# Shaping a nanobody against the flagellar assembly factor FliW

The surface covered by the binder was a patch of strands and loops, bordered by a short stretch of helix, on the flagellar assembly factor FliW from Alicyclobacillaceae. The binder was a nanobody of 124 residues. All structures and binding outcomes described here were computer predictions rather than measurements.

Target sequence, possibly a single domain of the protein: MLIHTTRFGNLEVGDQQVLTFPKGLPGFEDLKRYVMIELEEYQPFLFMQSLEDPDLTFILMDPYPYVSDYPNRDTIRKEAGWDTVETGHILVRVIATIARNGVITLNLLAPILIHTRNNTGEQVILHAFNHLSFRYPLVMTCLKESTEVQGSCSY

Starting nanobody: DVQLVESGGGLVHPGGSLRLSCAASGRTSGLAGMGWFRQAPGKDREFVAAIILLLEVEYYADSVQGRFTISRDNDKNSVYLQMNSLKPEDTAVYYCAALRKLSKTFGPEKFDYWGRGTQVTVSS

A model of the two together, with the target as the first chain:
Amino acid sequence: MLIHTTRFGNLEVGDQQVLTFPKGLPGFEDLKRYVMIELEEYQPFLFMQSLEDPDLTFILMDPYPYVSDYPNRDTIRKEAGWDTVETGHILVRVIATIARNGVITLNLLAPILIHTRNNTGEQVILHAFNHLSFRYPLVMTCLKESTEVQGSCSY
Amino acid sequence: DVQLVESGGGLVHPGGSLRLSCAASGRTSGLAGMGWFRQAPGKDREFVAAIILLLEVEYYADSVQGRFTISRDNDKNSVYLQMNSLKPEDTAVYYCAALRKLSKTFGPEKFDYWGRGTQVTVSS
Repeated sequence: MLIHTTRFGNLEVGDQQVLTFPKGLPGFEDLKRYVMIELEEYQPFLFMQSLEDPDLTFILMDPYPYVSDYPNRDTIRKEAGWDTVETGHILVRVIATIARNGVITLNLLAPILIHTRNNTGEQVILHAFNHLSFRYPLVMTCLKESTEVQGSCSY
Repeated sequence: DVQLVESGGGLVHPGGSLRLSCAASGRTSGLAGMGWFRQAPGKDREFVAAIILLLEVEYYADSVQGRFTISRDNDKNSVYLQMNSLKPEDTAVYYCAALRKLSKTFGPEKFDYWGRGTQVTVSS
């Protein structure tokens, strides 16, 4: 199908690419269908574009390369009530938020789980892990030692 | 390849404003960011501002923070630099630059493509 998006322009989306969130996302419960957009130049970020709201895009990341003590998939599976889903068929993604000053934060407390066999998803809150931040900072730094650049960017 | 074309430079009195434009053409789908550098006579090229295109994150040099604003137009593969409260020390050739991959730093060596530059002169 052809969809219009504010961020990406026009996209052609096959039925097998549709991710369905039966409960929606908190704050966006009426929006149930999304597509994942992966662009090499934007790694490690992924984009989750609503098929129903052209203006709504979530920025996602895999938390495991960046957060050393993040709960494993089996633990998250049990917390989410996904006991009948094999752990190997579950992807864990977290929402990244970008502040005006360029600081990127991750919502570690409320990951998005994706069932890779049926292309469904759910955002879950890890209540047993209340030490996890919903605003975990990723550090982006400018090269201060470069004599040719007076730019500043740090969190 | 990517080609970058600047416009909007000129002569302005101190305290005035200018708006620079940079249009990108060619293989633009692979760009992650665009930005501005400037070079005054006898000085090194210095970073002014950059935007990470699809993340819409803006970065500024300390010397221009609060006076300059970078923005983009997705439909035209263009970025703009709104320059307010201009000072004589802002006088330089302003270069548009683009990068293909996300970077934690904005040194000139990180930028893959460069425009020819546009002159900005701030003089009474």

Residues were numbered sequentially along each chain, not by an antibody scheme. At the start, all three of the nanobody's binding loops, CDR1 to CDR3, met the target's Tyr42. In CDR1, the backbone of Ala32 hydrogen-bonded to it. In CDR2, Leu54 made backbone hydrogen bonds to target Arg7 and Tyr42 and rested against Phe8, Tyr42 and Phe47. Binder Leu55 lay among target Tyr42, Phe45, Phe47, Ile59 and Ile98, and binder Val57 also met Ile98. From CDR3, Leu102 leaned on target Tyr42 and Phe45.

Each round mutated the best design so far, called the reference, and was judged against it.

## CDR3 beside the target helix

In round 1, predicted binding to the target, given Phe106Leu, rose. The binder's phenylalanine had made no lasting contact, and the leucine only grazed target Thr141. The gains lay elsewhere in CDR3: Lys101 formed a salt bridge with target Glu40, and binder Leu102 formed a hydrogen bond with target Glu41, backbone to backbone. Removing the aromatic ring may have let the loop settle more favorably. Phe106Leu was carried forward.

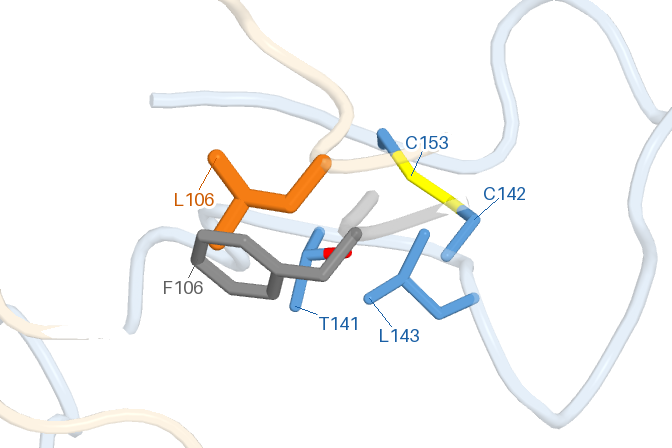
Phe106Leu near target Thr141, Cys142 and Leu143, with the old side chain in gray, the new one in orange and target residues in blue. The close-ups each come from a single predicted structure, whose polar contacts are dashed; the discussion ignores those that don't recur across predictions.

## CDR2 and its neighboring loops at the aromatic patch

Round 2 modified the binder through Leu55Asp, Tyr59Val, Lys101Pro and Ser103Thr, and its predicted affinity fell steeply. The variant could not be placed reliably on FliW. In the reference, Leu55 had occupied the target's aromatic patch, Tyr59 had rested on target Gly102 and Met140, Lys101 had paired with target Glu40, and Ser103 had brushed target Met140. Burying a carboxylate among nonpolar groups is costly, and proline cannot form a salt bridge, but the effects could not be separated.

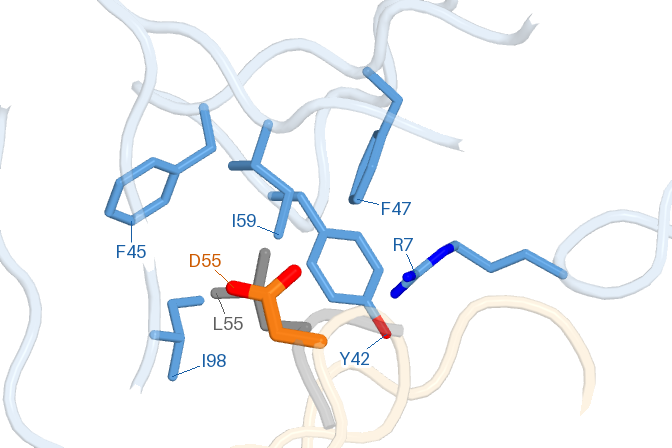
Leu55Asp, laid onto the reference pose, among target Tyr42, Phe45, Phe47, Ile59 and Ile98.

For the round 3 variant, with Leu31Val, Leu55Tyr, Ser103Thr and Gly107His, the computed strength of binding shrank greatly, and no credible complex emerged. Binder Leu31 and Ser103 had only skimmed target Tyr42 and Met140, respectively, and binder Gly107 had lacked a regular partner. A bulky, hydroxyl-bearing ring in place of the well-surrounded Leu55 was therefore the likeliest cause, although it was not tested alone.

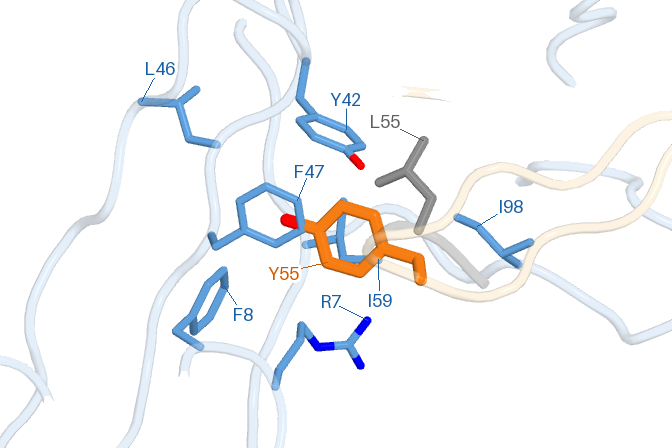
Leu55Tyr, laid onto the reference pose, near target Phe8, Tyr42, Phe47, Ile59 and Ile98.

## CDR3 between the acidic loop and the helix

In round 4 the mutation was Lys101Arg, and predicted binding was essentially unchanged relative to the reference. Arginine, like lysine, lay against target Glu40 and formed a salt bridge with it, suggesting that either positive group served. Binder Leu54 also gained packing against target Arg7, to no evident advantage. The reference kept its lysine.

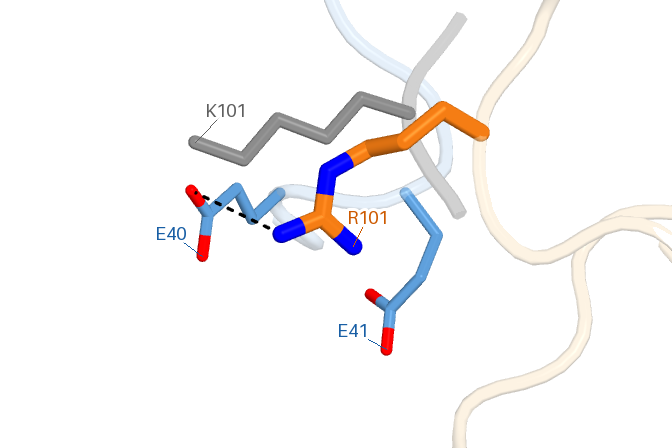
Lys101Arg beside target Glu40 and Glu41.

With Lys104Arg in round 5, the modelled affinity stayed about where it was. The lysine had shared a backbone hydrogen bond with target Thr141, whereas the arginine made only glancing contact with Thr141, Cys142 and Leu143. Binder Ala32 also lost its packing against target Glu41. These changes apparently cost little overall, and the mutation was not adopted in this round.

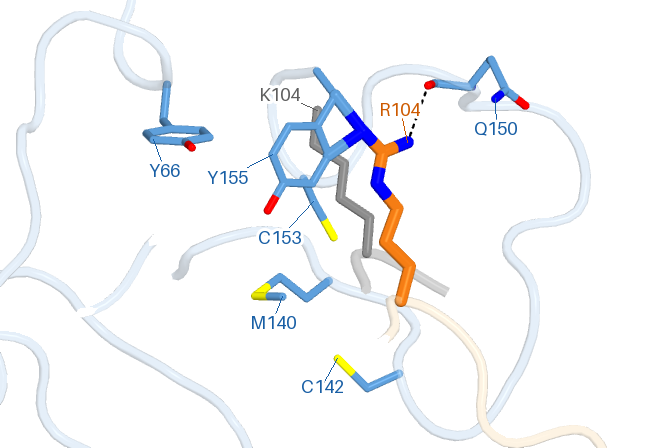
Lys104Arg with target Tyr66, Met140, Cys142 and Tyr155.

In round 6, predicted binding, given Leu106Tyr, dropped. Where leucine had merely grazed target Thr141, tyrosine lay against target Cys142 and formed a hydrogen bond between their backbones. These added contacts did not explain the loss, although both aromatic residues seen at this position had now fared worse than leucine. The reference kept Leu106.

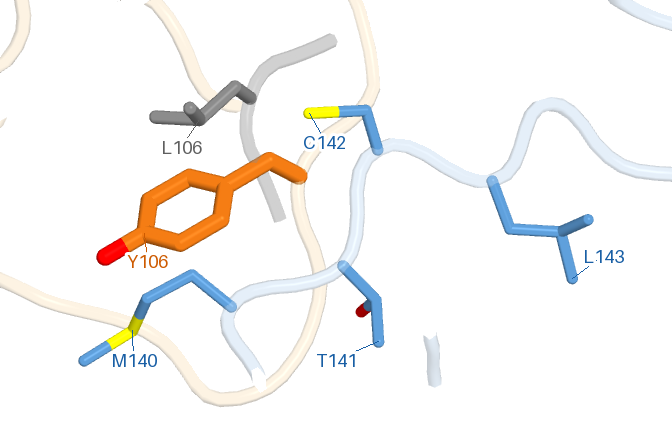
Leu106Tyr beside target Met140, Thr141, Cys142 and Leu143.

## CDR2 and CDR3 around the target strands

Round 7 altered the binder through Leu55Phe, and its expected affinity fell. Phenylalanine met the same target residues as leucine had: Tyr42, Phe45, Phe47, Ile59 and Ile98. With the partners unchanged, the difference probably lay in shape, a flat, rigid ring fitting less comfortably than a branched aliphatic chain.

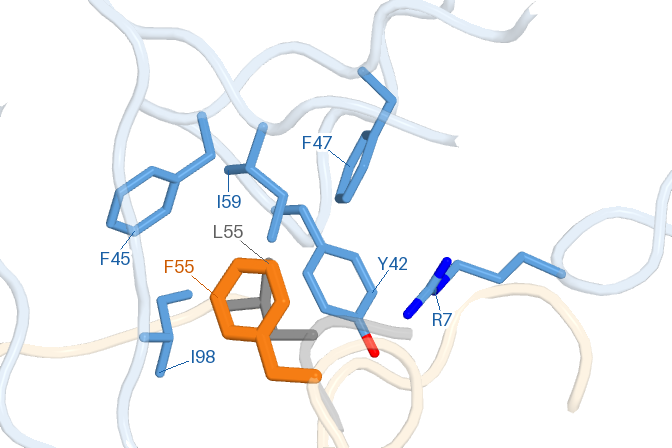
Leu55Phe among target Tyr42, Phe45, Phe47, Ile59 and Ile98.

For the Val57Ile variant of round 8, the predicted strength of binding persisted. Both side chains rested on target Ile98 and Gly102. The binder shifted on the surface, its Leu54 gaining packing against target Arg7 as its Ala32 lost packing against target Glu41. The extra carbon seemed to be accommodated without benefit, and valine stayed in the reference.

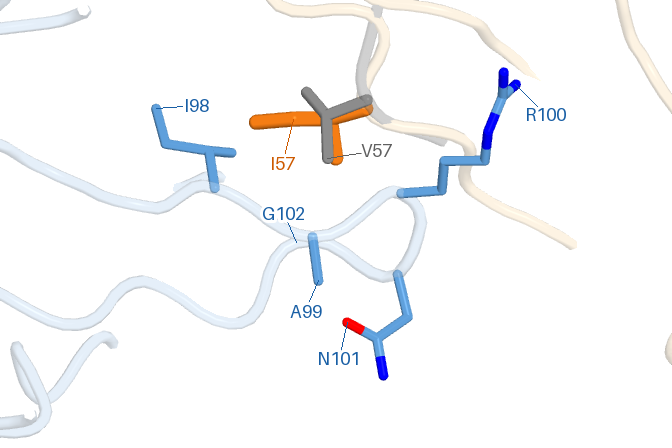
Val57Ile beside the target segment from Ile98 to Gly102.

In round 9 the mutations were Leu55Val, Glu58Gln, Tyr59Thr and Leu102Ala, and computed binding was greatly weakened relative to the reference. No dependable bound arrangement was found. Binder Glu58 had only brushed target Arg100, Asn101 and Gly102, but the other mutations all shortened side chains that had been in close contact. Among them, Leu55 and Leu102 had both covered target Tyr42 and Phe45. Withdrawing so much nonpolar surface at once plausibly undermined the interface.

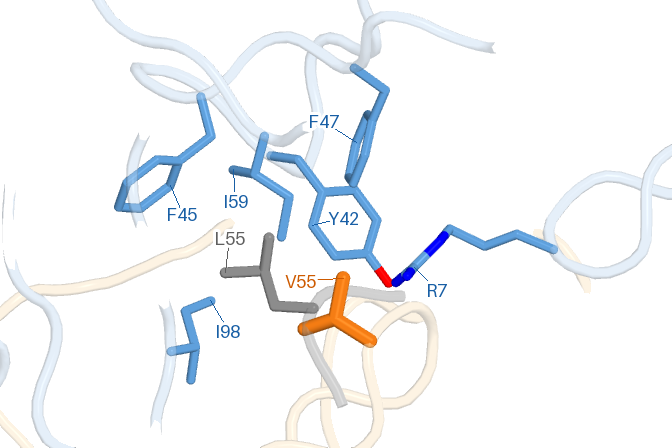
Leu55Val, laid onto the reference pose, with target Tyr42, Phe45, Phe47, Ile59 and Ile98.

With Val57Ala, Lys104Arg, Leu106Ala and Lys110Glu in round 10, predicted affinity fell sharply, and the binder's position became uncertain. Val57 had rested on target Ile98 and Gly102, binder Lys104 and Leu106 had met target Thr141, and binder Lys110 had made no lasting contact. Lys104Arg alone had been neutral, so the loss presumably came from the shortened side chains, the charge reversal or the combination.

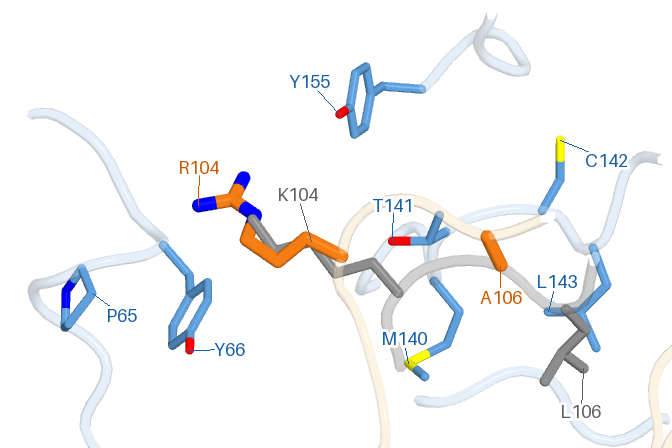
Lys104Arg and Leu106Ala near target Tyr66, Met140, Thr141, Cys142 and Leu143.

In round 11, modelled binding, given Leu54Asp, Tyr59Phe, Leu102Tyr and Leu106Ile, dropped far below that of the reference. There was no trustworthy complex to inspect. Aspartate brought a charge to a position that had faced target Phe8, Tyr42 and Phe47, while tyrosine added bulk where binder Leu102 had fitted against target Tyr42 and Phe45. Either could have been disruptive, and the two more conservative mutations could not be excluded.

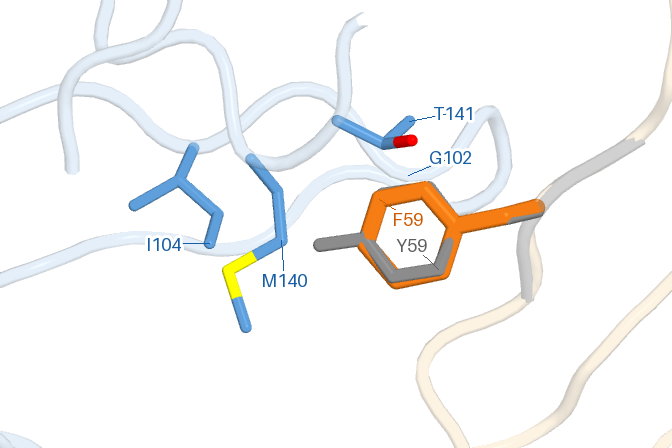
Tyr59Phe, laid onto the reference pose, near target Gly102, Ile104, Met140 and Thr141.

Round 12 changed the binder through Val57Ser alone, and its predicted affinity fell steeply, leaving no reliable placement. Valine and isoleucine had both offered a hydrocarbon surface to target Ile98 and Gly102. Serine offered a hydroxyl, which may have been poorly suited to this nonpolar setting.

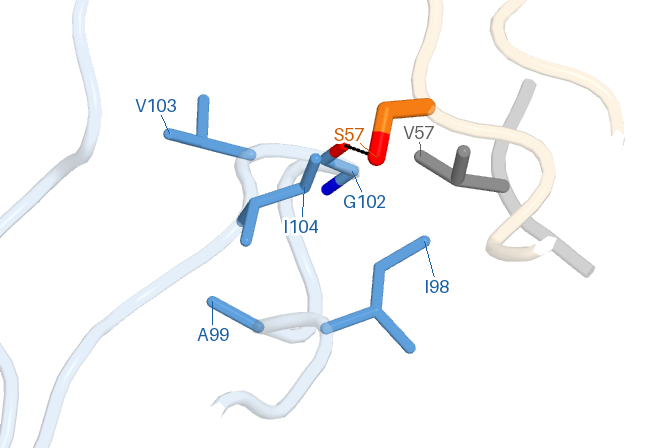
Val57Ser near target Ile98, Ala99, Gly102, Val103 and Ile104.

For the Leu54Phe variant of round 13, the expected strength of binding shrank drastically, and no convincing complex was obtained. Leucine had fitted against target Phe8, Tyr42 and Phe47 while its backbone bonded to Arg7 and Tyr42. A larger ring may have crowded the site and displaced that backbone as well. The reference still carried only Phe106Leu.

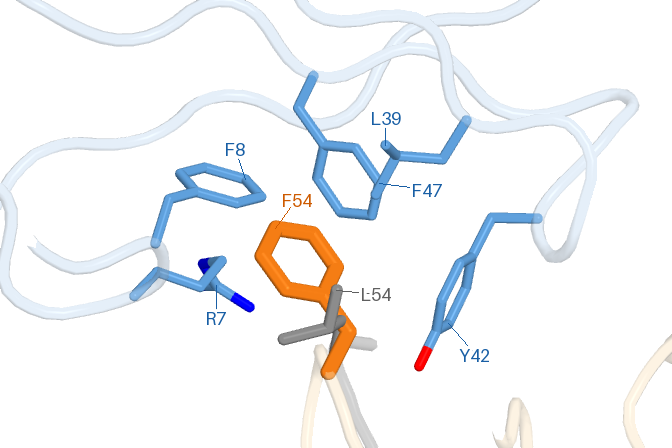
Leu54Phe, laid onto the reference pose, among target Arg7, Phe8, Leu39, Tyr42 and Phe47.

## CDR1 and the rim of the interface

In round 14 the mutation was Ala32Val, and predicted binding improved relative to the reference. Valine preserved alanine's packing against target Glu41 and Tyr42 and its backbone hydrogen bond to Tyr42. Elsewhere, binder Tyr59 gained contact with target Asn101, binder Val57 drew away from target Gly102, and binder Lys101 lost its salt bridge to target Glu40. This mixed exchange did not clearly explain the gain, though valine may have filled the space beside target Tyr42 more fully. Ala32Val was carried forward.

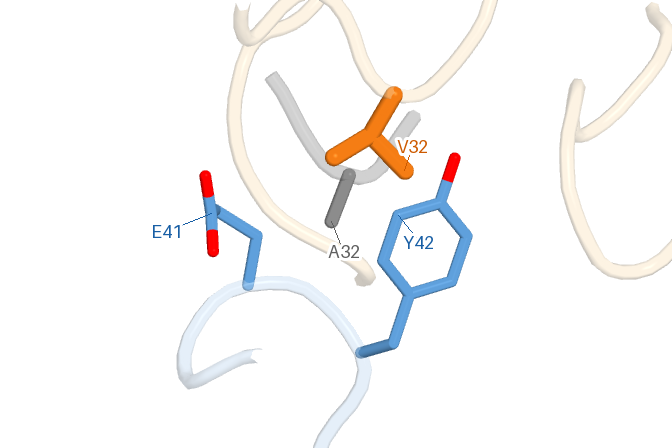
Ala32Val against target Glu41 and Tyr42.

With Gly30Arg, Leu53Phe, Val57Ala and Lys104Arg in round 15, the computed affinity rose. Binder positions 30 and 53 only skimmed target Glu41 and Tyr42, respectively, both before and after. Ala57 retained just a trace of valine's contact with target Ile98. Binder Lys104 had by now lain against target Glu145 and formed a salt bridge with Glu148, whereas the arginine rested on target Met140. Binder Tyr59 lost its contact with target Asn101.

No single mutation could be credited, and all four entered the reference. The tolerance of alanine at position 57 suggested that serine's polarity had mattered more than its small size, although the surrounding sequence differed.

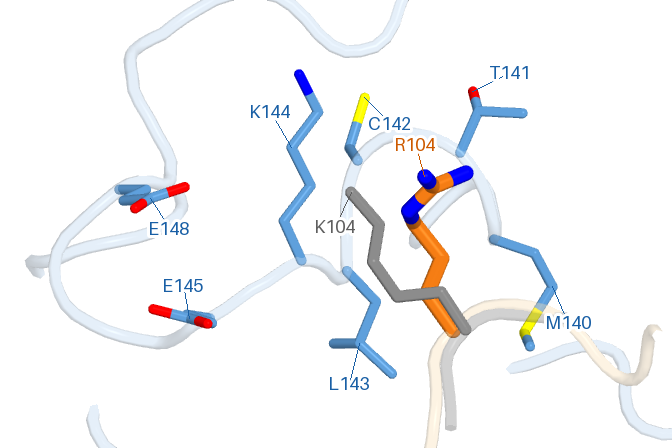
Lys104Arg near target Met140, Thr141, Glu145 and Glu148.

## The surroundings of target Tyr42

In round 16, predicted binding, given Leu55Val, dropped heavily, and the binder could no longer be positioned with confidence. Leucine had reached target Tyr42, Phe45, Phe47 and Ile59. Valine, shorter and branched closer to the backbone, probably could not fill the same space. Together with the loss from Leu55Phe, this pointed to a need for leucine's particular shape as well as its nonpolar character.

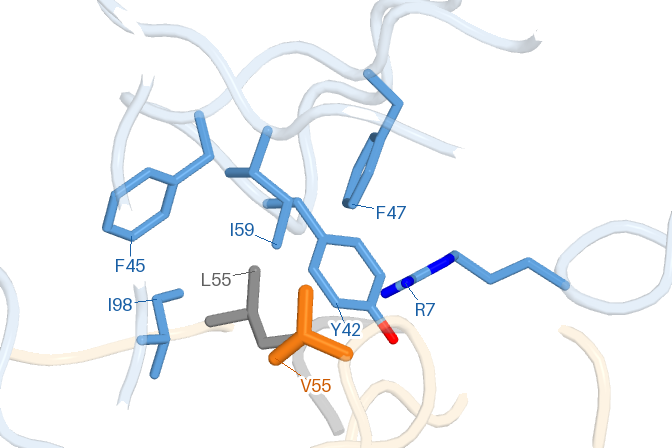
Leu55Val, laid onto the reference pose, among target Arg7, Tyr42, Phe45, Phe47 and Ile59.

Round 17 modified the binder through Val32Asn, and its expected affinity fell sharply. Valine had lain against target Glu41 and Tyr42, bonding to the latter through its backbone. Asparagine still touched and hydrogen-bonded to Tyr42 but no longer rested on Glu41. Target Asn101 gained hydrogen bonds with the backbones of binder Glu58 and Tyr60 and contact with binder Tyr59, yet these did not compensate. A polar amide was perhaps costly to strip of water where alanine and valine had sat comfortably. Val32 was retained.

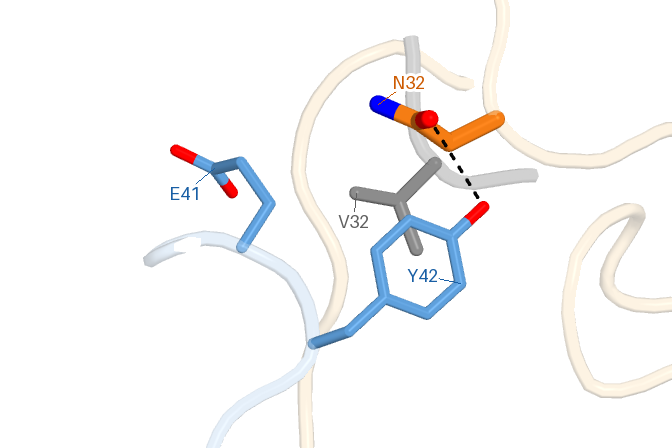
Val32Asn beside target Glu41 and Tyr42.

## The interface as a whole

The best design was that of round 15, carrying Gly30Arg, Ala32Val, Leu53Phe, Val57Ala, Lys104Arg and Phe106Leu. It was predicted to bind far better than the starting nanobody, and its interface was modelled with moderate confidence.

Final nanobody: DVQLVESGGGLVHPGGSLRLSCAASGRTSRLVGMGWFRQAPGKDREFVAAIIFLLEAEYYADSVQGRFTISRDNDKNSVYLQMNSLKPEDTAVYYCAALRKLSRTLGPEKFDYWGRGTQVTVSS

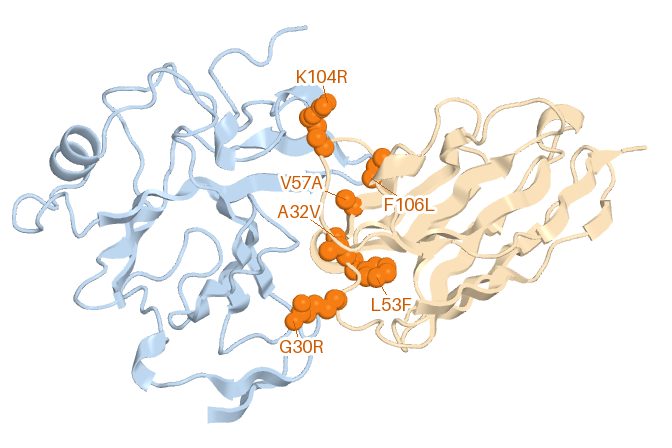
The whole final complex, with the target in pale blue, the binder in pale orange and the side chains that differ from the start as orange spheres.

The predictions favored a binder that surrounded FliW's Tyr42 and the neighboring Phe8, Phe45 and Phe47 with closely fitting aliphatic side chains. Binder positions 54 and 55 carried this core and did best as leucine. Leu102 completed it, although that residue was only ever replaced alongside other mutations. Position 32 favored valine over alanine, and strongly over asparagine. Backbone hydrogen bonds from binder positions 32, 54 and 102 accompanied the packing.

The rim allowed more variety. Binder position 57 accepted valine, isoleucine and, in one combination, alanine; positions 101 and 104 accepted lysine or arginine; and position 106 favored leucine over an aromatic ring. The final model also paired binder Glu56 with target Arg7 in a salt bridge and set binder Tyr59 against target Gly102, though neither contribution was isolated. The predictions argued against polar side chains at binder positions 32 and 57, against rings or probably charges at 54 and 55, and against shortening Leu55. What they favored was a nonpolar side chain of matching size and shape at each core position, which extra contacts at the rim did not replace.